Side-chain changes in a nanobody modelled against a DUF4065 domain-containing protein

The target is a DUF4065 domain-containing protein from Eubacteriales, and the sequence used may be a single domain of it. The site is formed mostly by helices, with some adjoining loop residues, and mixes hydrophobic and charged side chains. All structures and binding outcomes given here are computed predictions, with no affinity measurements behind them.

Target sequence: MYTVIDVAKYIILFCKEHGYSISNLKLQKLLYFVQAQFLLIRNQPAFKETIEAWDFGPVVPVAYQFFKFWGNAEIPSLVAEGAKEKILESDQAVMNEILEECAPYPASRLVEITHRQTPWREAYQKNRNNIITQMSIEEYFKNN

Starting binder, a 112-residue nanobody (VHH): EVQLVESGGGLVQAGGSLRLSCVASGITSGIDYMAWYRQPPGNERDWVATIGRFLPFYADSVKGRFTVSRDNAKNTLYLQMNSLEPEDTATYYCWDIKRKIWGQGTLVTVSS

Modelled complex:
Amino acid sequence: MYTVIDVAKYIILFCKEHGYSISNLKLQKLLYFVQAQFLLIRNQPAFKETIEAWDFGPVVPVAYQFFKFWGNAEIPSLVAEGAKEKILESDQAVMNEILEECAPYPASRLVEITHRQTPWREAYQKNRNNIITQMSIEEYFKNN
Amino acid sequence: EVQLVESGGGLVQAGGSLRLSCVASGITSGIDYMAWYRQPPGNERDWVATIGRFLPFYADSVKGRFTVSRDNAKNTLYLQMNSLEPEDTATYYCWDIKRKIWGQGTLVTVSS
């Protein structure tokens, strides 16, 4: 299990190495899918930090606050230096599998997809930051 | 042994809708990476849509009209086809990407 910041830096590095854009909004969606991947493949979360249902999809507030300095801009590669050294190689393979699927999409498409999926849709309430539980993520993606 | 069986094809007027199903038998771990292809009369098979573990992908010609989905409790892949056009006339095949197995196909005919 990792801190969400270490996972976020790995995601940023992956995007940079593959020529994909990465903003704070997109990062939050990719963190959500990495967590879902770990719950399915490892039967354990990648990180302990909570995921919430915000207007623009799932968000990890701890990571959101850490990266909010760049607003909606591209997050620079310098931020992700050394990220691979924090993640075990076997866990890098698990992350890479889902990042290869999800990271090519722009943030707006990932948001749209998460809005149609049960974990966000059933947690979301206007003007509330309800938690998206690990159980709801695991149940949805095991069945769908 | 793993087998894929498509159903739901038929004759429909332009502007209509159809829902195709692909039932996978002999699978113990669910369906993860599946695709729909179609073969218009006298032509090669064309990619239509793919569903990965979390995300769908669509050919430009069907975006906004077709929706791919899955129900792993039933080991079934779906293709919801809306706003059908005569150019959508084809035999539709499901494809298991990792196992490299085709279904037998189901014919969709869209009349003008």

Residues are numbered sequentially along each chain, with no antibody numbering scheme. At the start, the binder's CDR2 loop makes most of the contacts. Its Phe54 and Leu55 lie against a largely hydrophobic patch that includes target Phe33, Ala36, Ile98, Leu110, Ile113 and Phe141, and their backbone forms hydrogen bonds with target Glu101. Binder Arg53 and Lys98 form salt bridges with target Glu97. Each candidate is made from the best design so far and compared with it.

Candidate 1. The variant with methionine in place of binder Gly52, in CDR2, is predicted to behave as a compromised binder. The glycine only grazes target Glu101, and with methionine no reliable bound arrangement emerges. There are thus no new contacts to interpret, but a long side chain may be hard to fit so close to where the loop meets Glu101. The starting design is retained.

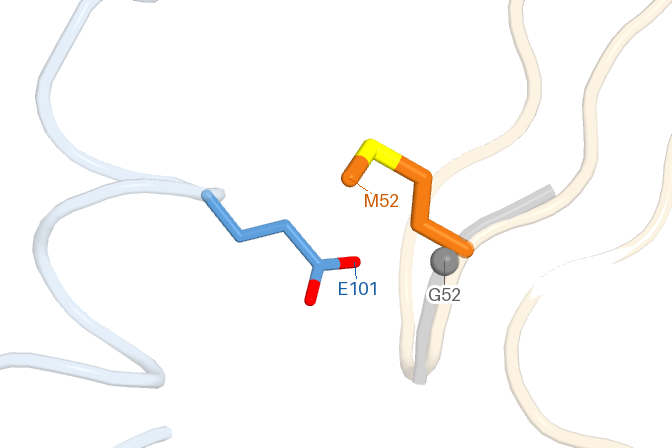
Methionine in place of binder Gly52 near target Glu101, with the old side chain gray, the new one orange and target residues blue, as in every close-up. Here and below, any dashes link polar atoms that lie close in one sampled model; a bond that most other predictions lack is treated as absent in the text.

Candidate 2. Here lysine in place of binder Arg53, in CDR2, is examined, and predicted binding is enhanced by it. Lysine preserves the hydrogen bond to target Gln37 and the backbone hydrogen bond to Glu101. It rests against Ile98 instead of Leu40 and lacks the arginine's salt bridge to Glu97. The slimmer side chain may fit better while keeping a positive charge near the glutamates, although the contacts alone do not account for the gain. Lys53 is carried forward.

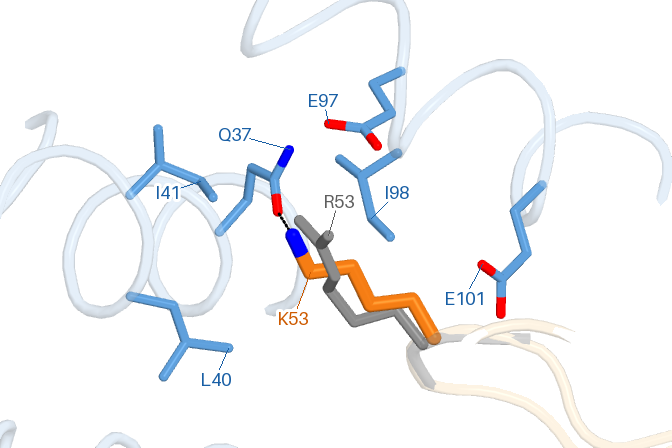
Lysine in place of binder Arg53, with target Gln37, Leu40, Glu97, Ile98 and Glu101.

Candidate 3. The variant with phenylalanine in place of binder Pro56, in CDR2, is expected to gain affinity for the target. Proline contacts target Ile113 alone, whereas phenylalanine also reaches Arg116. Nearby, binder Leu55 picks up contact with target Leu110, and binder Phe57 with target Arg109. A flat aromatic ring can cover both an aliphatic side chain and part of an arginine, which probably extends the buried surface. Phe56 is adopted.

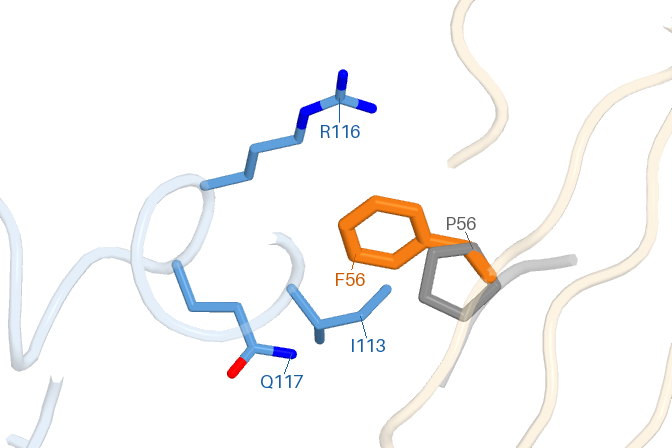
Phenylalanine in place of binder Pro56, with target Ile113, Arg116 and Gln117.

Candidate 4. With glutamine in place of binder Phe56, the predicted strength of binding shrinks sharply. The ring's close contact with target Ile113 and Arg116 gives way to a glancing approach to those residues and Gln117. A flexible, polar amide appears to be a poor substitute for a broad nonpolar face. Phe56 stays.

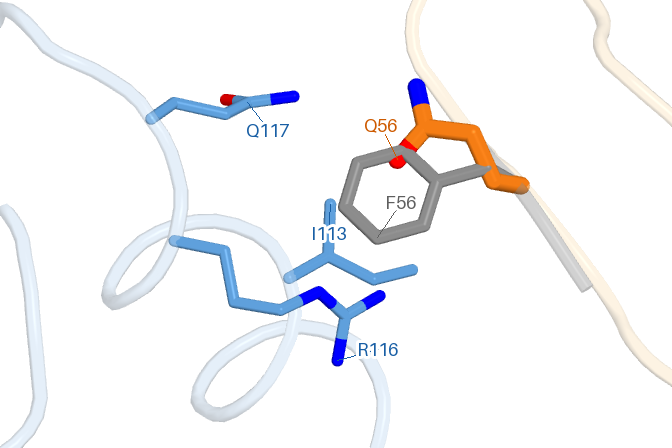
Glutamine in place of binder Phe56, with target Ile113, Arg116 and Gln117.

Candidate 5. With arginine in place of binder Gly30, in CDR1, the binder plausibly binds the target better, according to the prediction. Glycine has no lasting contact. Arginine lies against target Leu40 and forms hydrogen bonds with the backbone of Phe141 and Lys142, near the target's C-terminus. Binder Lys53 also gains contact with Leu40 and a salt bridge to Glu97. Arginine seems well suited here, since its long stem can cover a leucine while its tip donates hydrogen bonds to backbone carbonyls. Arg30 is carried forward.

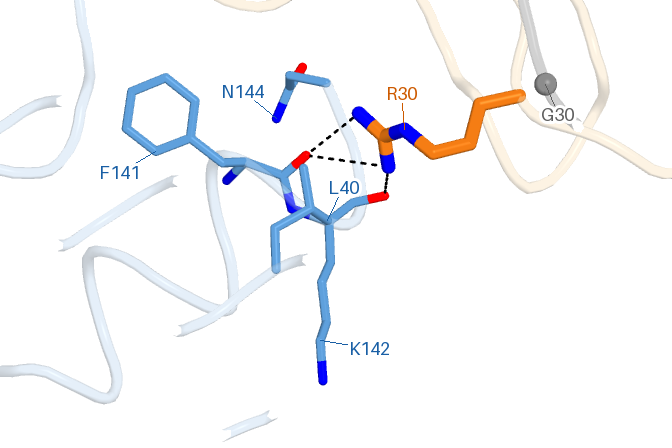
Arginine in place of binder Gly30, with target Leu40, Phe141, Lys142 and Asn144.

Candidate 6. Asparagine in place of binder Gly52, together with methionine in place of Phe54, seems to help predicted binding. Asn52 settles against target Glu101, which glycine hardly reached. Met54 keeps the phenylalanine's contacts with target Phe33, Ala36, Gln37, Ile98 and Phe141 and its backbone hydrogen bonds to Glu101 and Gln117, while exchanging Leu40 for Cys102. A short polar residue may fit at position 52 where methionine did not, and a flexible side chain at 54 may follow the hydrophobic surface more closely. Neither change is tested alone, so the gain belongs to the pair, and both are kept.

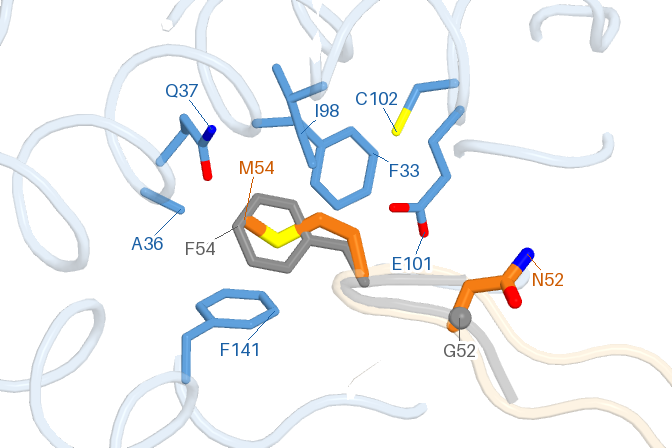
Asparagine in place of binder Gly52 and methionine in place of Phe54, with target Phe33, Ala36, Gln37, Ile98, Glu101, Cys102 and Phe141.

Candidate 7. The variant with isoleucine in place of binder Phe56 behaves in the model as a weaker binder. Isoleucine holds no persistent contact with the target, so the packing against Ile113 and Arg116 is lost. Hydrophobicity alone appears insufficient, and the shorter, branched side chain probably lacks the ring's reach. The best design so far is unchanged.

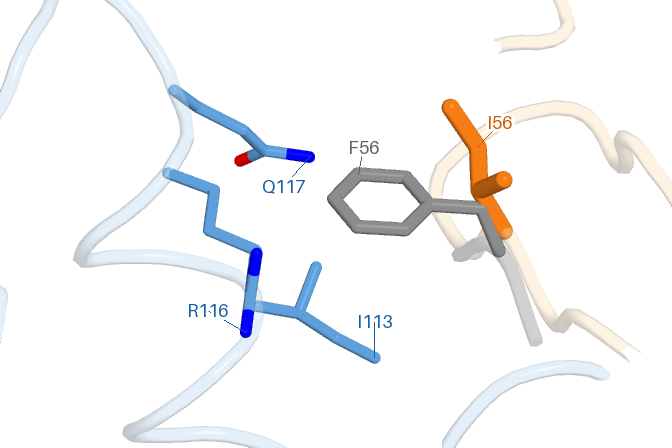
Isoleucine in place of binder Phe56, with target Ile113, Arg116 and Gln117.

Candidate 8. Here glutamate in place of binder Arg30 is examined, and predicted binding is greatly diminished by it. Glutamate makes none of the arginine's contacts with target Leu40, Phe141 and Lys142, and binder Lys53 also loses touch with Leu40. A carboxylate cannot donate hydrogen bonds to backbone carbonyls, and its negative charge may be unwelcome near the target's C-terminus. Arg30 is retained.

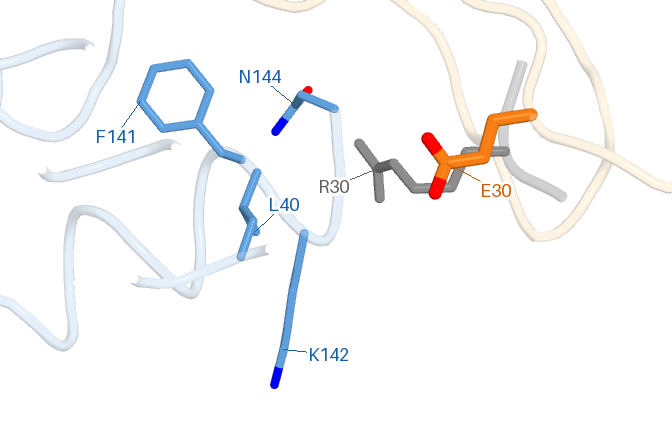
Glutamate in place of binder Arg30, with target Leu40, Phe141, Lys142 and Asn144.

Candidate 9. The variant with histidine in place of binder Tyr33, in CDR1, is expected to lose affinity for the target. Tyrosine forms a hydrogen bond with target Glu101, which the shorter histidine only brushes. Binder Met54 also loses contact with target Cys102, although binder Arg30 gains a hydrogen bond to the backbone of target Asn144. The length of tyrosine probably matters for delivering a donor to the glutamate. Tyr33 stays.

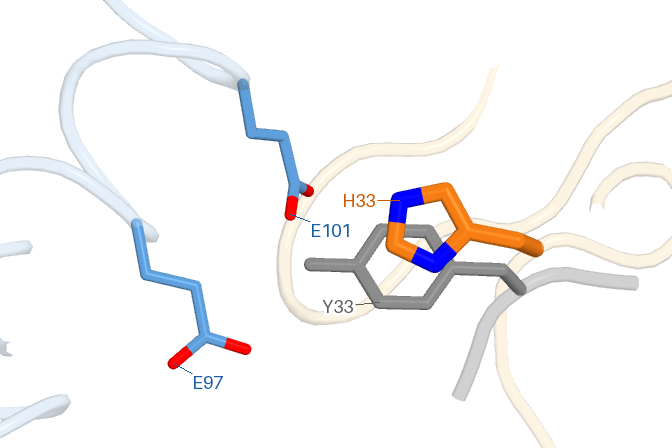
Histidine in place of binder Tyr33, with target Glu97 and Glu101.

Candidate 10. With tyrosine in place of binder Phe56, the computed strength of binding falls. Tyrosine lies against target Ile113 and Arg116 just as phenylalanine does, so the contacts do not explain the loss. One possibility is that the added hydroxyl sheds water without finding a hydrogen-bond partner. Phe56 is kept.

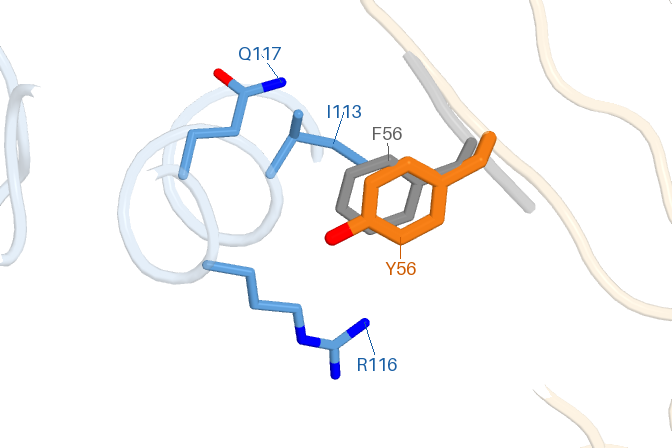
Tyrosine in place of binder Phe56, with target Ile113, Arg116 and Gln117.

Candidate 11. With methionine in place of binder Phe57 and glutamate in place of Tyr58, both in CDR2, the predicted binding is plausibly about the same. Met57 keeps contact with target Tyr105 but gives up Arg109. Glu58 forms a salt bridge with target Arg116, which the tyrosine scarcely met. Elsewhere, binder Tyr33 gains a hydrogen bond to target Glu97, binder Phe56 reaches target Gln117, and binder Lys63 forms a salt bridge with target Glu112. Against this, binder Lys53 loses its hydrogen bond to target Gln37, and binder Arg70 its packing against target Asn144. Gains and losses may cancel, and exposed salt bridges often contribute little. Neither change is adopted.

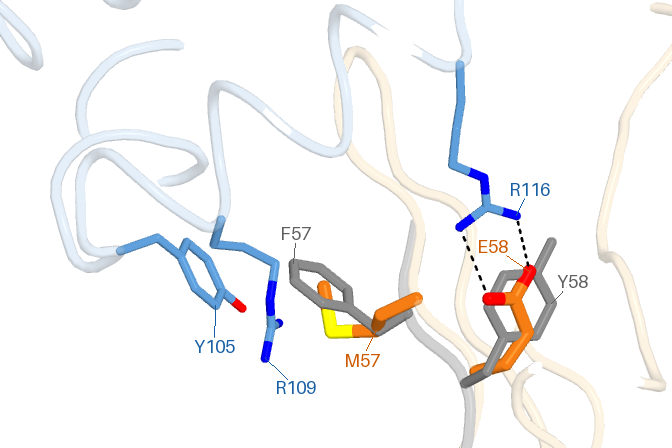
Methionine in place of binder Phe57 and glutamate in place of Tyr58, with target Tyr105, Arg109 and Arg116.

Candidate 12. Glutamine in place of binder Tyr33, together with tyrosine in place of Phe56, seems to hurt predicted binding badly. Gln33 loses the hydrogen bond to target Glu101 and finds no other stable contact, while Tyr56 keeps target Arg116 but leaves Ile113. Binder Arg30 loses its hydrogen bond to target Lys142, and binder Met54 its contact with target Cys102. Tyr56 alone costs less in candidate 10, which suggests that removing Tyr33 adds to the loss. Both changes are discarded.

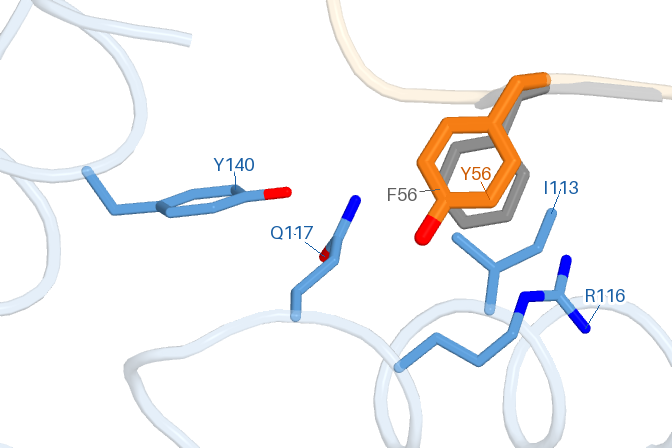
Tyrosine in place of binder Phe56, with target Ile113, Arg116, Gln117 and Tyr140.

Candidate 13. The variant with leucine in place of binder Arg30 is predicted to behave as a poorer binder. Leucine neither holds on to target Leu40 nor replaces the hydrogen bonds to the backbone of Phe141 and Lys142, and binder Lys53 again loses Leu40. New contacts, from binder Met54 to target Glu101 and from binder Asn72 to the backbone of target Lys142, apparently do not compensate. The loss is smaller than with glutamate, consistent with a preference for a long donor and an extra penalty for negative charge. Arg30 stays.

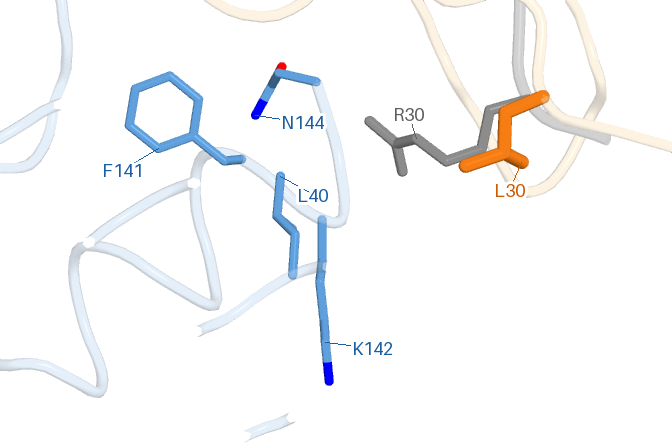
Leucine in place of binder Arg30, with target Leu40, Phe141, Lys142 and Asn144.

Candidate 14. Here arginine in place of both binder Lys53 and Met54 is examined, and predicted binding is severely diminished. The model cannot place this binder with confidence. Arginine at 53 is compatible with the starting interface, though less favorable than lysine, so suspicion falls mainly on position 54. There a charged group would enter the hydrophobic surroundings of target Phe33, Ala36, Ile98 and Phe141. That change is not tested alone, so this remains an inference. Lys53 and Met54 are retained.

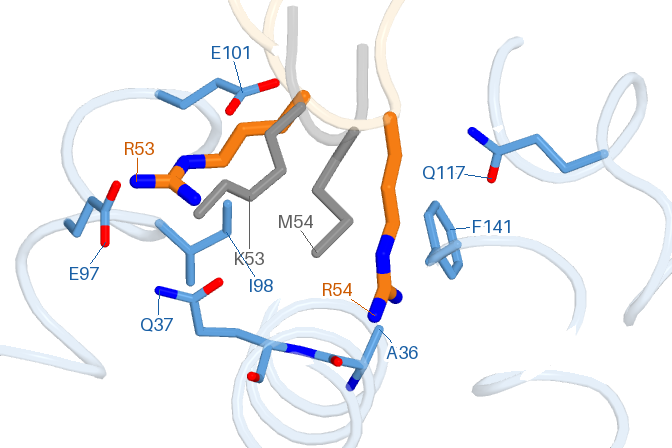
Arginine in place of binder Lys53 and Met54, laid onto the earlier design's pose, with target Ala36, Gln37, Glu97, Ile98, Glu101, Gln117 and Phe141.

Candidate 15. The variant with serine in place of binder Lys53 is expected to lose a great deal of affinity. No dependable complex is obtained. In the best design so far, lysine lays its carbon chain against target Leu40 and Ile98 and makes polar contacts with Gln37 and Glu97. Serine, short and uncharged, presumably can fill neither role. Lys53 is kept.

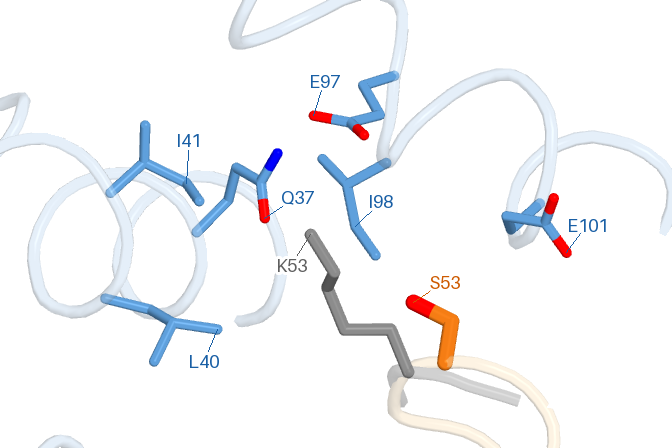
Serine in place of binder Lys53, with target Gln37, Leu40, Glu97, Ile98 and Glu101.

Candidate 16. With glutamate in place of binder Leu55 and isoleucine in place of Phe57, the predicted strength of binding drops steeply. The binder's position on the target becomes uncertain. Leu55 had been enclosed by target Phe33, Glu101, Cys102, Tyr105, Leu110 and Ile113, while Phe57 had covered Tyr105 and Arg109. Burying a carboxylate among nonpolar residues and next to Glu101 is a likely cause, but the effects of the two changes cannot be separated. Neither is carried forward.

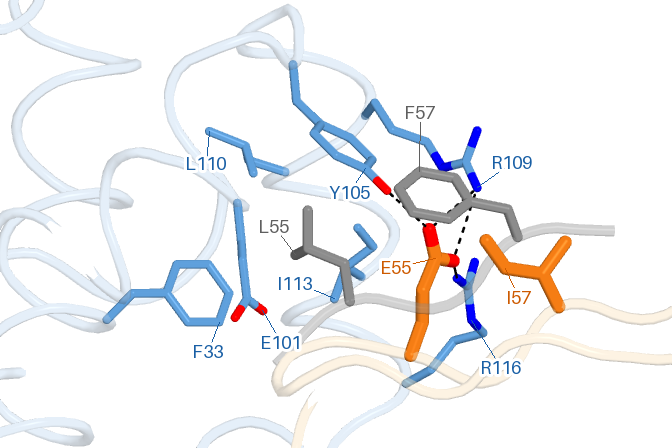
Glutamate in place of binder Leu55 and isoleucine in place of Phe57, with target Phe33, Glu101, Tyr105, Arg109, Leu110, Ile113 and Arg116.

Candidate 17. With phenylalanine in place of binder Leu55, the binder plausibly binds the target much worse in the model. The ring keeps most of the leucine's neighbors and the backbone hydrogen bond to target Glu101, whose packing contact passes to binder Met54. However, binder Phe56 comes away from target Ile113 and Arg116, and binder Arg30 loses its hydrogen bond to target Lys142. The larger side chain seems to overfill the space and displace other parts of the binder. Leu55 is retained.

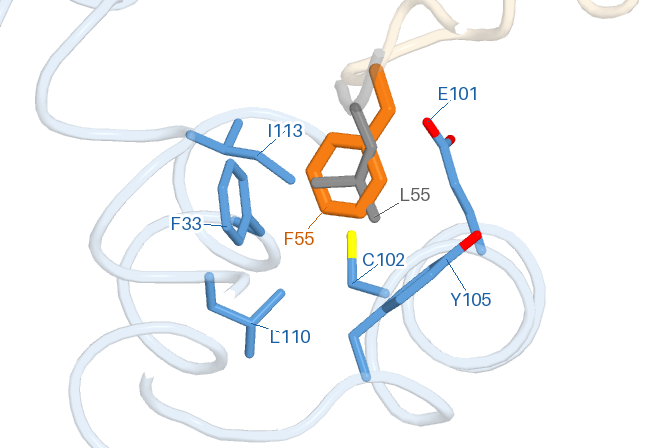
Phenylalanine in place of binder Leu55, with target Phe33, Glu101, Cys102, Tyr105, Leu110 and Ile113.

The best design overall is candidate 6, which differs from the start by Arg30, Asn52, Lys53, Met54 and Phe56. It is predicted to bind far better than the starting nanobody, and its interface is modelled with confidence.

Final binder sequence: EVQLVESGGGLVQAGGSLRLSCVASGITSRIDYMAWYRQPPGNERDWVATINKMLFFYADSVKGRFTVSRDNAKNTLYLQMNSLEPEDTATYYCWDIKRKIWGQGTLVTVSS

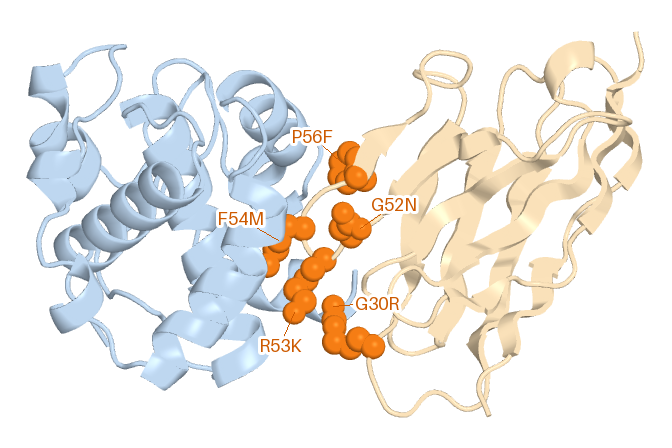
The whole final complex, with the target pale blue, the binder pale orange and the side chains that differ from the start shown as orange spheres.

Against this target, the predictions favor a CDR2 loop whose backbone at positions 53 to 55 forms hydrogen bonds with target Glu101 and whose side chains fit the neighboring hydrophobic surface. In the binder, they favor lysine at 53, a nonpolar residue such as methionine at 54 (assessed together with a small polar asparagine at 52), leucine at 55 and phenylalanine at 56. In CDR1, they favor arginine at 30 to reach the target's C-terminal backbone and tyrosine at 33 to reach Glu101. Positions 57 and 58 appear more tolerant, on the evidence of one paired change. The predictions argue against methionine at 52, serine at 53, extra bulk at 55, polar or branched replacements at 56, and shorter side chains at 30 and 33, especially an acidic one at 30. Charge at 54 or 55 also appears best avoided, though each is seen only alongside another change.